# Fitting a minibinder to a Demequina phospholipid-binding protein

A cysteine set among prolines marks one surface loop of this target, a PBP family phospholipid-binding protein from Demequina. Here a 65-residue minibinder was altered around that site, with each variant built on the running best and compared with it. All structures and binding changes came from a computer model's assessment of predicted interfaces, and none was measured.

Target sequence: MRRHIGSALVITLLVAGCGTTADDAGGVQASLTVTSDDFANGTELPAWATANALGGQCTGDNTNPELTWESPSAATEGFALTLIDPDAHNFVHWMLADIPASTTAIARGGSDAVSGVGGKSSLSSTYDGTYFGPCPPGPDHHYVFTLYALDAPLNLEQGFSLADLKDAMRGHVLAEGALTGLRSGPA

Starting binder: MSDLLNPEEQKIAKKLIKEFGFTEKELKRLKLPIEISFYILIQNNKDPITEEQLRKAFEKVGKYR

Predicted complex (target, then binder):
């Protein structure tokens, strides 16, 4: 028995529910949709998005995928972005703060052109605020792009740490959302 | 030295830099290749990085001296 064909009646209300119910009342403004033209959430990152490592296993192009998101409300004053690999000791591949509220996309390969304040890379200060691609040697790694919509500028300084970001965001996050890419080995 | 390595691994890395005879000019030029090599080791290893693993990393980077 399918649990109640009444589920089909709920589907009929689906159209009305997407923007008009308690869900749209902002109780879930902690949720922000992030998508990419280059990969789907939970799927393999393109090979060209991996690192180009001198003498290493990875021969990608070190190119960030395209990202698109939507502002959750008019209260948004800016965004922060992290790219973290929790499978490699929370390695920070990319971190930005004070992305302007008018910015809701980052072009493929556009990491150096994004307005904002660059956060500390786990690799090197050369990569503070810019994309450093994955280079996993074997078992699956998760590369989590997280967008935070904020109700105030954070006014962090270049090279801020992840701890600095978390402290500054406290009490200011309107919504957040994640897009996860996978890599199971070098490019 | 890179924050990727724990203090014991940093001691080993400094020792190996000395053994390989890297100059300050070389270390500046090769900073990023060295850091990428450490990143690769961390991803490969749930355990502390060994001296042998670090030595192999410096051997690879040393080809570009």
């Amino acid at each position: 028995m399918r649990r109640h064909i009444g589920s089909a009646l709920v589907i009929t209300l689906l159209v009305a529910g997407c923007g008009t119910t308690a869900d749209d009342a902002g109780g879930v403004q902690a949720s922000l949709t992030v998508t990419s033209d280059d990969f789907a959430n939970g799927t393999e990152l393109p090979a060209w998005a991996t690192a180009n490592a001198l003498g290493g296993q990875c021969t990608g192009d070190n190119t960030n995928p395209e990202l698109t998101w939507e502002s959750p409300s008019a209260a948004t004053e800016g965004f922060a972005l992290t790219l973290i690999d929790p499978d490699a000791h929370n390695f920070v591949h990319w971190m930005l703060a004070d992305i302007p509220a008018s910015t809701t996309a980052i072009a493929r390969g556009g990491s150096d052109a994004v307005s904002g304040v660059g956060g500390k890379s786990s690799l090197s200060s050369t990569y503070d605020g810019t994309y450093f691609g994955p280079c996993p040697p074997g078992p699956d790694h998760h590369y989590v792009f997280t967008l935070y919509a904020l109700d105030a500028p954070l006014n962090l300084e270049q090279g801020f740490s992840l701890a600095d970001l978390k402290d500054a965001m406290r009490g200011h996050v309107l919504a957040e959302g994640a897009l996860t890419g996978l890599r199971s080995g070098p490019a | 030295m890179s924050d990727l390595l724990n203090p014991e691994e940093q001691k080993i890395a400094k020792k190996l830099i000395k053994e390989f005879g890297f100059t300050e000019k070389e270390l500046k030029r090769l900073k990023l290749p060295i850091e990428i090599s450490f990143y690769i080791l961390i991803q490969n290893n749930k355990d502390p990085i060994t001296e042998e693993q670090l030595r192999k990393a410096f051997e690879k980077v040393g080809k570009y001296r």

At the start, the binder's second helix supplied most of the contacts, reaching from the target's L123 and S124, past F132 and C135, to P137. The binder's opening loop and third helix added others.

## 1. Positions 44 and 64

With N to S at position 44 and Y to K at position 64, predicted binding weakened. The binder's N44 had rested on the target's P137, and Y64 on the target's L54 and G55. The variant could not be placed reliably. A shorter side chain at one site and a charge in place of a ring at the other may both have reduced nonpolar contact.

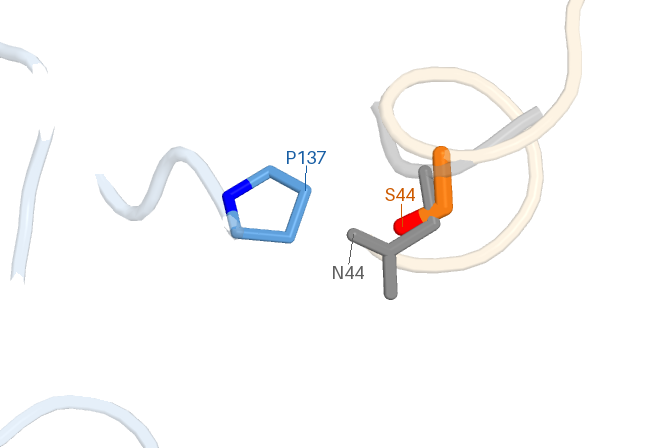
N to S at position 44 beside the target's P137, with the old side chain gray, the new one orange and target residues blue. The close-ups each come from a single predicted structure, whose polar contacts are dashed; some don't hold up in repeat predictions, and the text doesn't count them.

## 2. Positions 36 and 39

All told, the variant with I to A at position 36 and Y to M at position 39 was predicted to bind much more weakly. I36 had nestled against the target's A53, L123 and F132. Y39 had lain among the target's F91, H93, F132 and C135, hydrogen bonding to H93 and the C135 backbone. No dependable complex emerged, plausibly because alanine fills little space and methionine lacks both ring and hydroxyl.

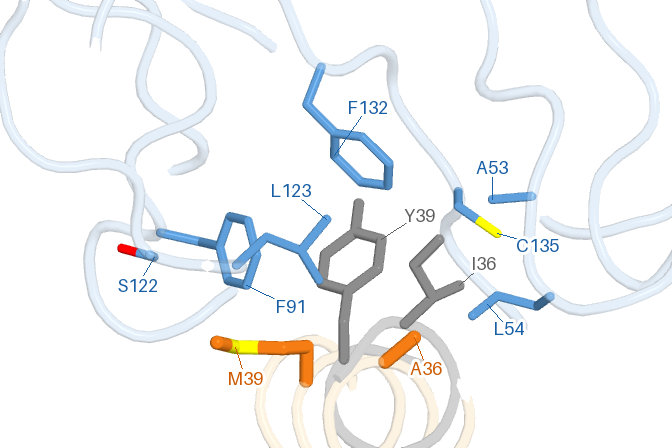
I to A at position 36 and Y to M at position 39, with the target's A53, F91, L123, F132 and C135.

## 3. Positions 33 and 36

The mutant with P to I at position 33 and I to W at position 36 was expected to bind less avidly than the running best. P33 had touched the target's L54, close to the hydrophobic patch under I36. The new arrangement was uncertain, but tryptophan may have been too bulky, or losing proline may have altered the helix.

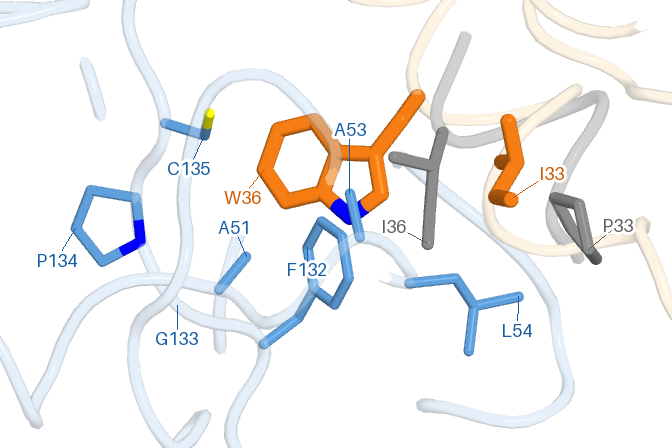
P to I at position 33 and I to W at position 36, near the target's A53, L54 and F132.

## 4. Positions 43 and 64

Q to E at position 43 and Y to F at position 64 left a far weaker predicted binder, with no trustworthy placement. Q43 had hydrogen bonded to the target's C135 backbone and leaned on P137 and H141. Glutamate keeps that shape but cannot donate a hydrogen bond, a possible cause, although position 64 also lost its hydroxyl.

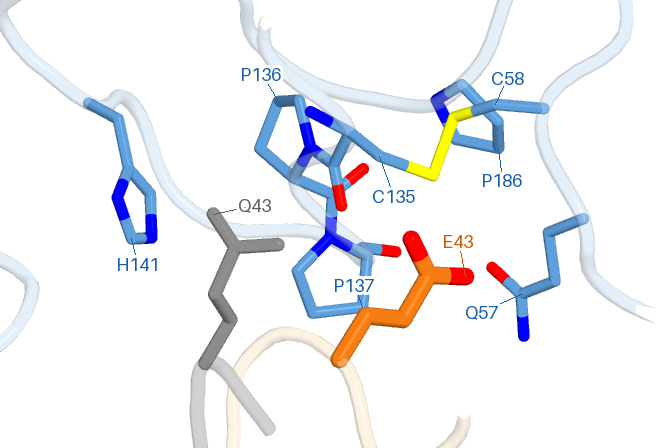
Q to E at position 43, laid onto the earlier design's pose, near the target's C135, P137 and H141.

## 5. Positions 3, 4, 43 and 64

With D to H at position 3, L to N at position 4, Q to H at position 43 and Y to K at position 64, computed affinity fell sharply. D3 had formed a salt bridge with the target's K120, and L4 had touched the target's F91. With the contacts of Q43 and Y64 also at stake and the complex unresolved, no single replacement could be blamed.

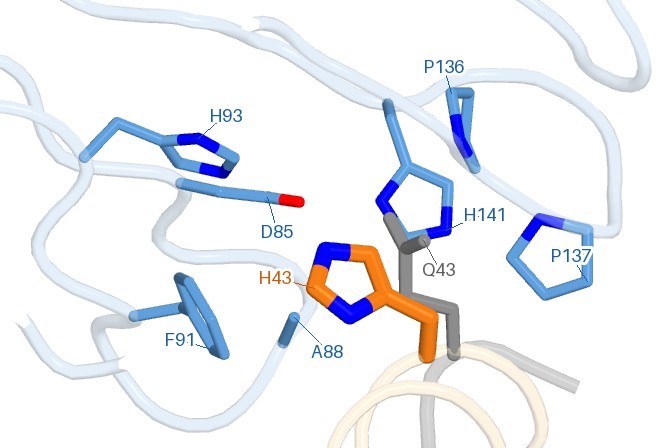
Q to H at position 43, with the target's A88, P136, P137 and H141.

## 6. Positions 3, 32, 35 and 36

The next variant tried D to Q at position 3, L to F at position 32, E to Q at position 35 and I to V at position 36; binding dropped steeply, per the model. L32 had met the target's L123 and Y127, and E35 had hydrogen bonded to the target's S124. No clear pose remained. Removing the charge that paired with K120 and reshaping the packing around L123 may have added up.

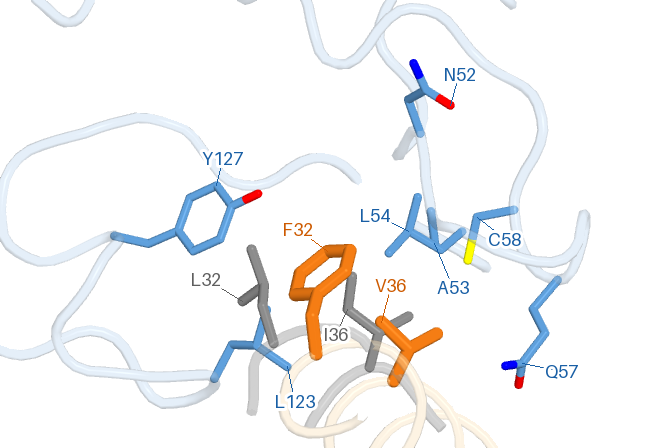
L to F at position 32 and I to V at position 36, near the target's A53, L123 and Y127.

## 7. Positions 44 and 60

With N to E at position 44 and K to I at position 60, predicted binding improved. E44 kept the contact with the target's P137. K60 had only grazed the target's G55, whereas I60 brushed L54, G55 and Q57; elsewhere, L32 lost its contact with L123. Isoleucine plausibly suited the greasy L54 better than lysine, though neither replacement was tested alone. Both were carried forward in the new running best.

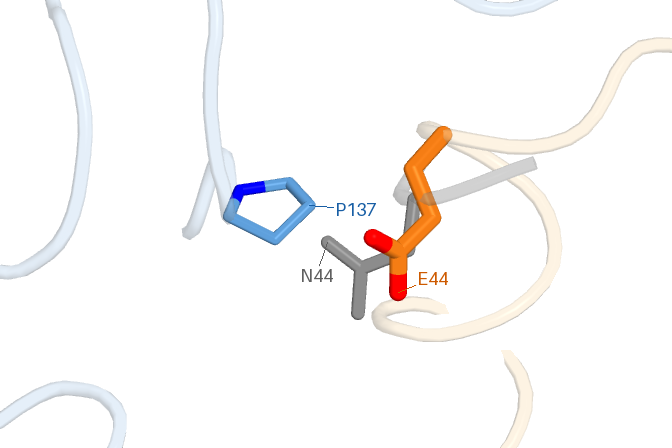
N to E at position 44, beside the target's P137.

## 8. Positions 43 and 44

All told, the variant with Q to M at position 43 and E to K at position 44 bound far more weakly in the model. Both original residues had lain against the target's P137, and the variant found no convincing fit. Methionine could not reproduce Q43's hydrogen bond to the C135 backbone, and the charge reversal next door may have compounded that.

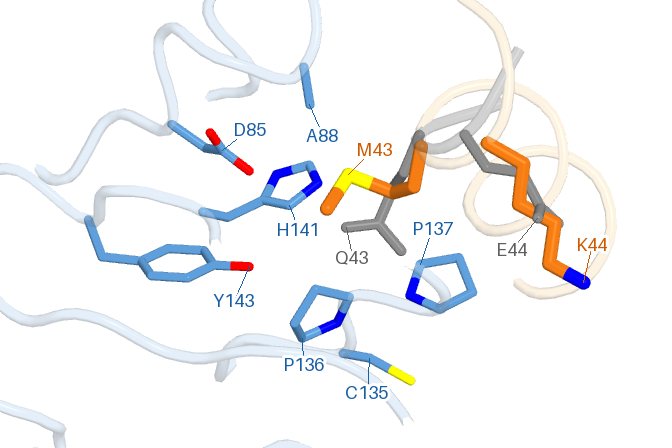
Q to M at position 43 and E to K at position 44, with the target's C135, P137 and H141.

## 9. Positions 31, 39, 40 and 43

The mutant with K to V at position 31, Y to F at position 39, I to F at position 40 and Q to M at position 43 was expected to bind far less avidly than the running best. K31 had only skimmed the target's S124, while I40 had sat against Q57 and C135. The pose was unreliable, perhaps because both Y39 and Q43 lost the groups that hydrogen bonded to the C135 backbone.

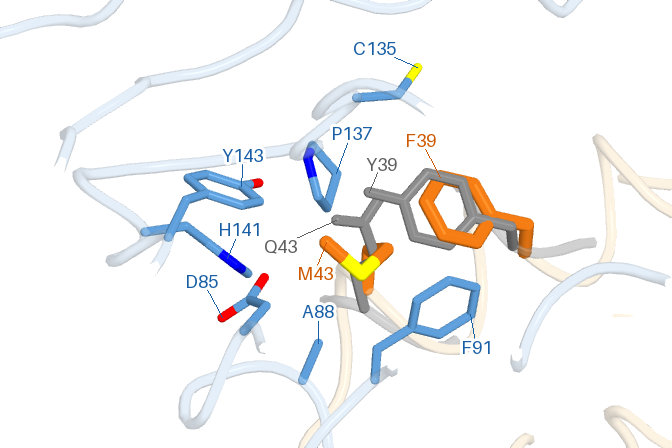
Y to F at position 39 and Q to M at position 43, near the target's F91, C135 and P137.

## 10. Positions 4 and 39

L to T at position 4 and Y to L at position 39 left a much weaker predicted binder, without a settled position on the target. L4 had made only glancing contact with the target's F91, S122 and L123. Y39 therefore seemed the likelier cause, since leucine offers neither its broad ring nor its hydrogen bonding.

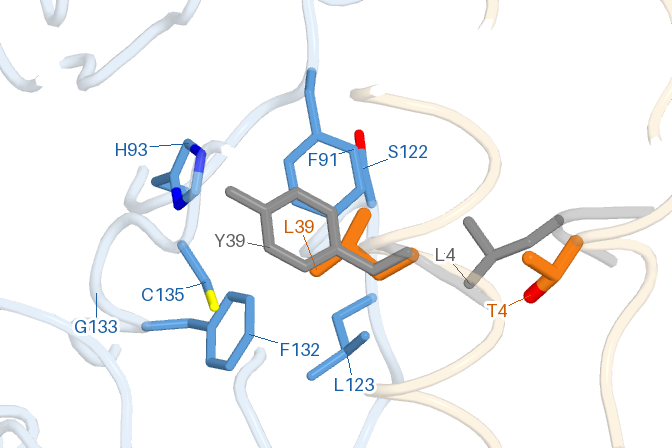
L to T at position 4 and Y to L at position 39, laid onto the earlier design's pose, with the target's F91, H93, L123, F132 and C135.

## 11. Positions 4 and 40

With L to S at position 4 and I to W at position 40, modelled affinity fell a long way. The model could not say where this variant sat. Tryptophan may have crowded the space I40 had occupied by the target's Q57 and C135, while serine gave up L4's light hydrophobic contact.

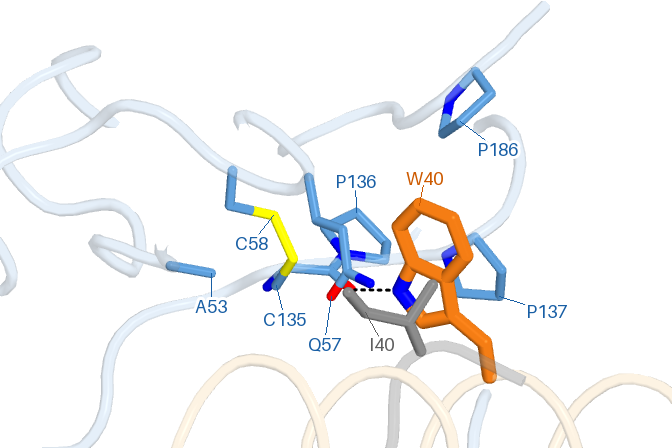
I to W at position 40, near the target's Q57, C135 and P136.

## 12. Positions 45 and 64

This variant tried N to R at position 45 and Y to H at position 64; binding rose markedly, per the model. N45 had lacked a steady contact, but R45 made a backbone hydrogen bond with the target's H89. H64 lay on the target's L54, as tyrosine had.

Elsewhere, Y39 gained contact with the target's L123, and E44 both touched and hydrogen bonded to H141. That suggested a better overall seating, which could not be credited to either replacement alone. Both joined the running best.

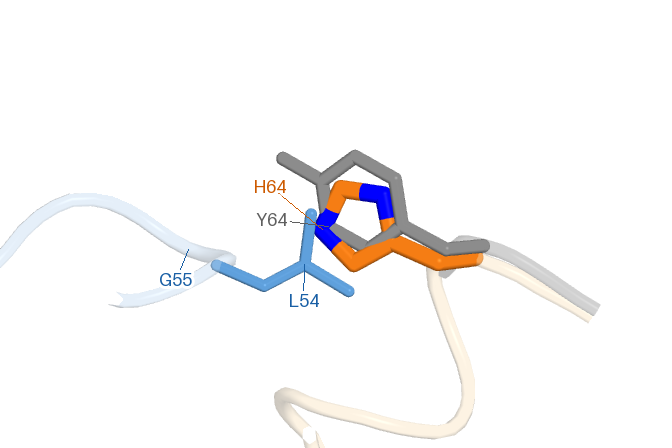
Y to H at position 64, beside the target's L54 and G55.

## 13. Positions 4, 35, 42 and 44

With L to M at position 4, E to K at position 35, I to Y at position 42 and E to R at position 44, predicted binding weakened greatly. E35 and E44 had hydrogen bonded to the target's S124 and H141, respectively, and I42 had lightly touched H89 and F91. The complex became uncertain. The charge reversals may have disrupted those bonds, or tyrosine may have needed too much room.

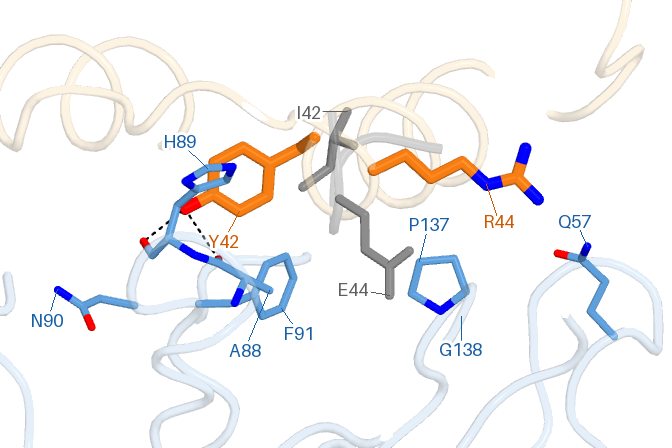
I to Y at position 42 and E to R at position 44, with the target's H89, F91 and P137.

## 14. Positions 44 and 64

All told, the variant with E to M at position 44 and H to M at position 64 was computed to bind much more weakly, and no credible pose appeared. Methionine removed the carboxylate that had faced the target's H141 and the ring that had covered L54. Hydrophobicity alone apparently did not suffice at one or both sites.

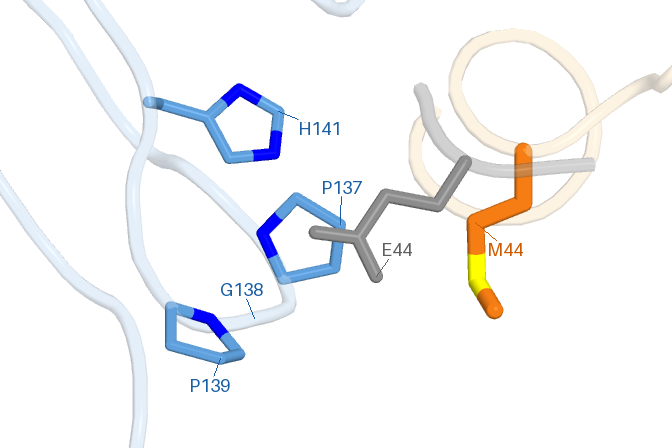
E to M at position 44, near the target's P137 and H141.

## 15. Positions 6, 32, 47 and 48

The mutant with N to T at position 6, L to K at position 32, D to E at position 47 and P to S at position 48 was expected to bind more avidly than the running best. Loop positions 6, 47 and 48 had no steady target contact before or after. L32 had pressed on the target's Y127, whereas K32 only skirted T126 and Y127, and E44 lost its hydrogen bond and packing with H141. These contacts did not explain the gain. All four replacements were carried forward.

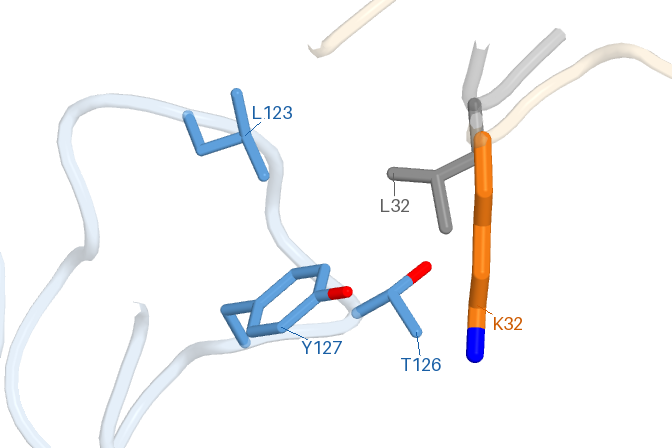
L to K at position 32, with the target's L123, T126 and Y127.

## 16. Positions 4 and 60

L to K at position 4 and I to D at position 60 left a far weaker predicted binder that could not be positioned with any certainty. By now L4 rested on the target's L123, and I60 on L54 and G55. Each replacement put a charge where a hydrophobic side chain had met a target leucine, probably a poor trade.

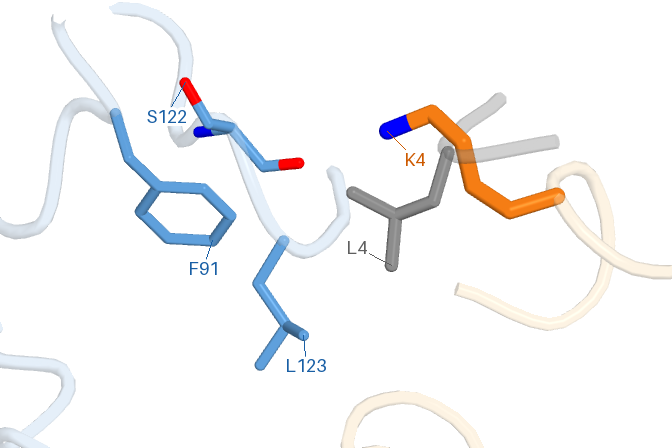
L to K at position 4, near the target's F91, S122 and L123.

## 17. Positions 33, 42, 60 and 64

With P to W at position 33, I to T at position 42, I to L at position 60 and H to I at position 64, computed affinity fell heavily. P33, I60 and H64 had all gathered around the target's L54, while I42 had leaned on F91. No firm pose was found. The new residues around L54 were all hydrophobic, so their shapes may have mattered, as may the smaller, polar threonine.

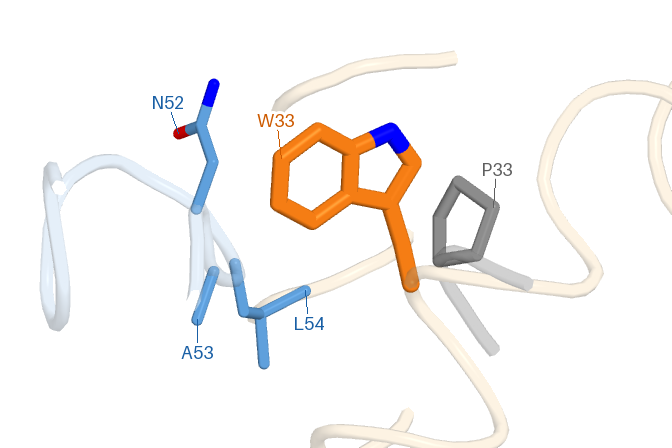
P to W at position 33, with the target's N52, A53 and L54.

## 18. Positions 33 and 44

This variant tried P to L at position 33 and E to S at position 44; binding dropped substantially, per the model. L33 still touched the target's L54, but I60 no longer did, and S44 scarcely reached the target's P137. Leucine may have displaced I60, while serine seemed too short to take over glutamate's packing.

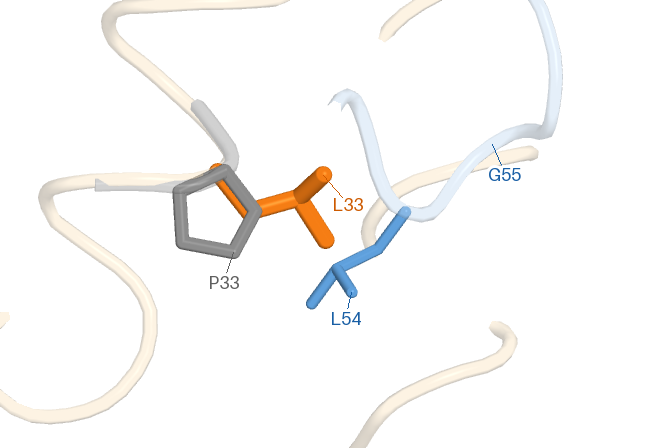
P to L at position 33, beside the target's L54 and G55.

## What the predictions favor

The best design overall was variant 15, which combined its own replacements with those of variants 7 and 12. It had a confidently modelled interface and was predicted to bind far better than the start.

Final binder: MSDLLTPEEQKIAKKLIKEFGFTEKELKRLKKPIEISFYILIQERKESITEEQLRKAFEIVGKHR

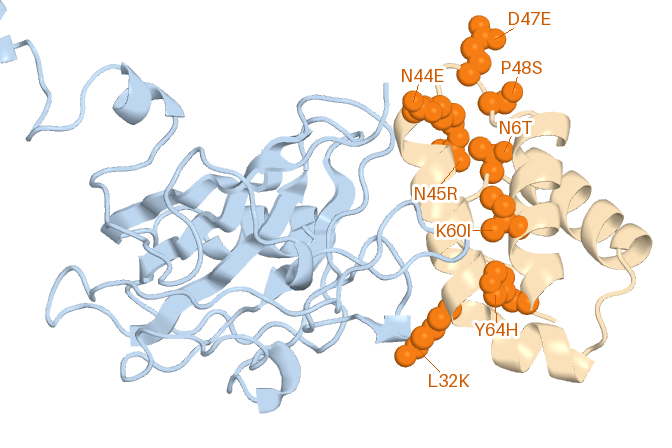
The final complex, with the target pale blue, the binder pale orange and side chains that differ from the start as orange spheres.

Because replacements always came in groups, the preferences at single positions remain inferences. The predictions favored a second helix centered on Y39, with its ring among the target's F91, H93, L123, F132 and C135 and hydrogen bonds to H93 and the C135 backbone. Q43 offered a neutral amide to the same backbone. Every variant that replaced either residue fared much worse.

Around these, the model favored medium-sized hydrophobic side chains: I36 on the target's A53 and F132, I40 on Q57 and C135, I42 on F91, and L4 on L123, which E35 also touched. The target's L54 was best served by a compact P33, a branched I60 and the ring of H64. Along the edge, E44 reached the target's P137 and R45 made a backbone hydrogen bond with H89.

The predictions argued against large aromatics at positions 33, 36 and 40, charges at 4 and 60, and short or positive side chains at 44. They favored keeping the hydrogen bonding groups at 39 and 43, with closely fitted hydrophobic side chains around them.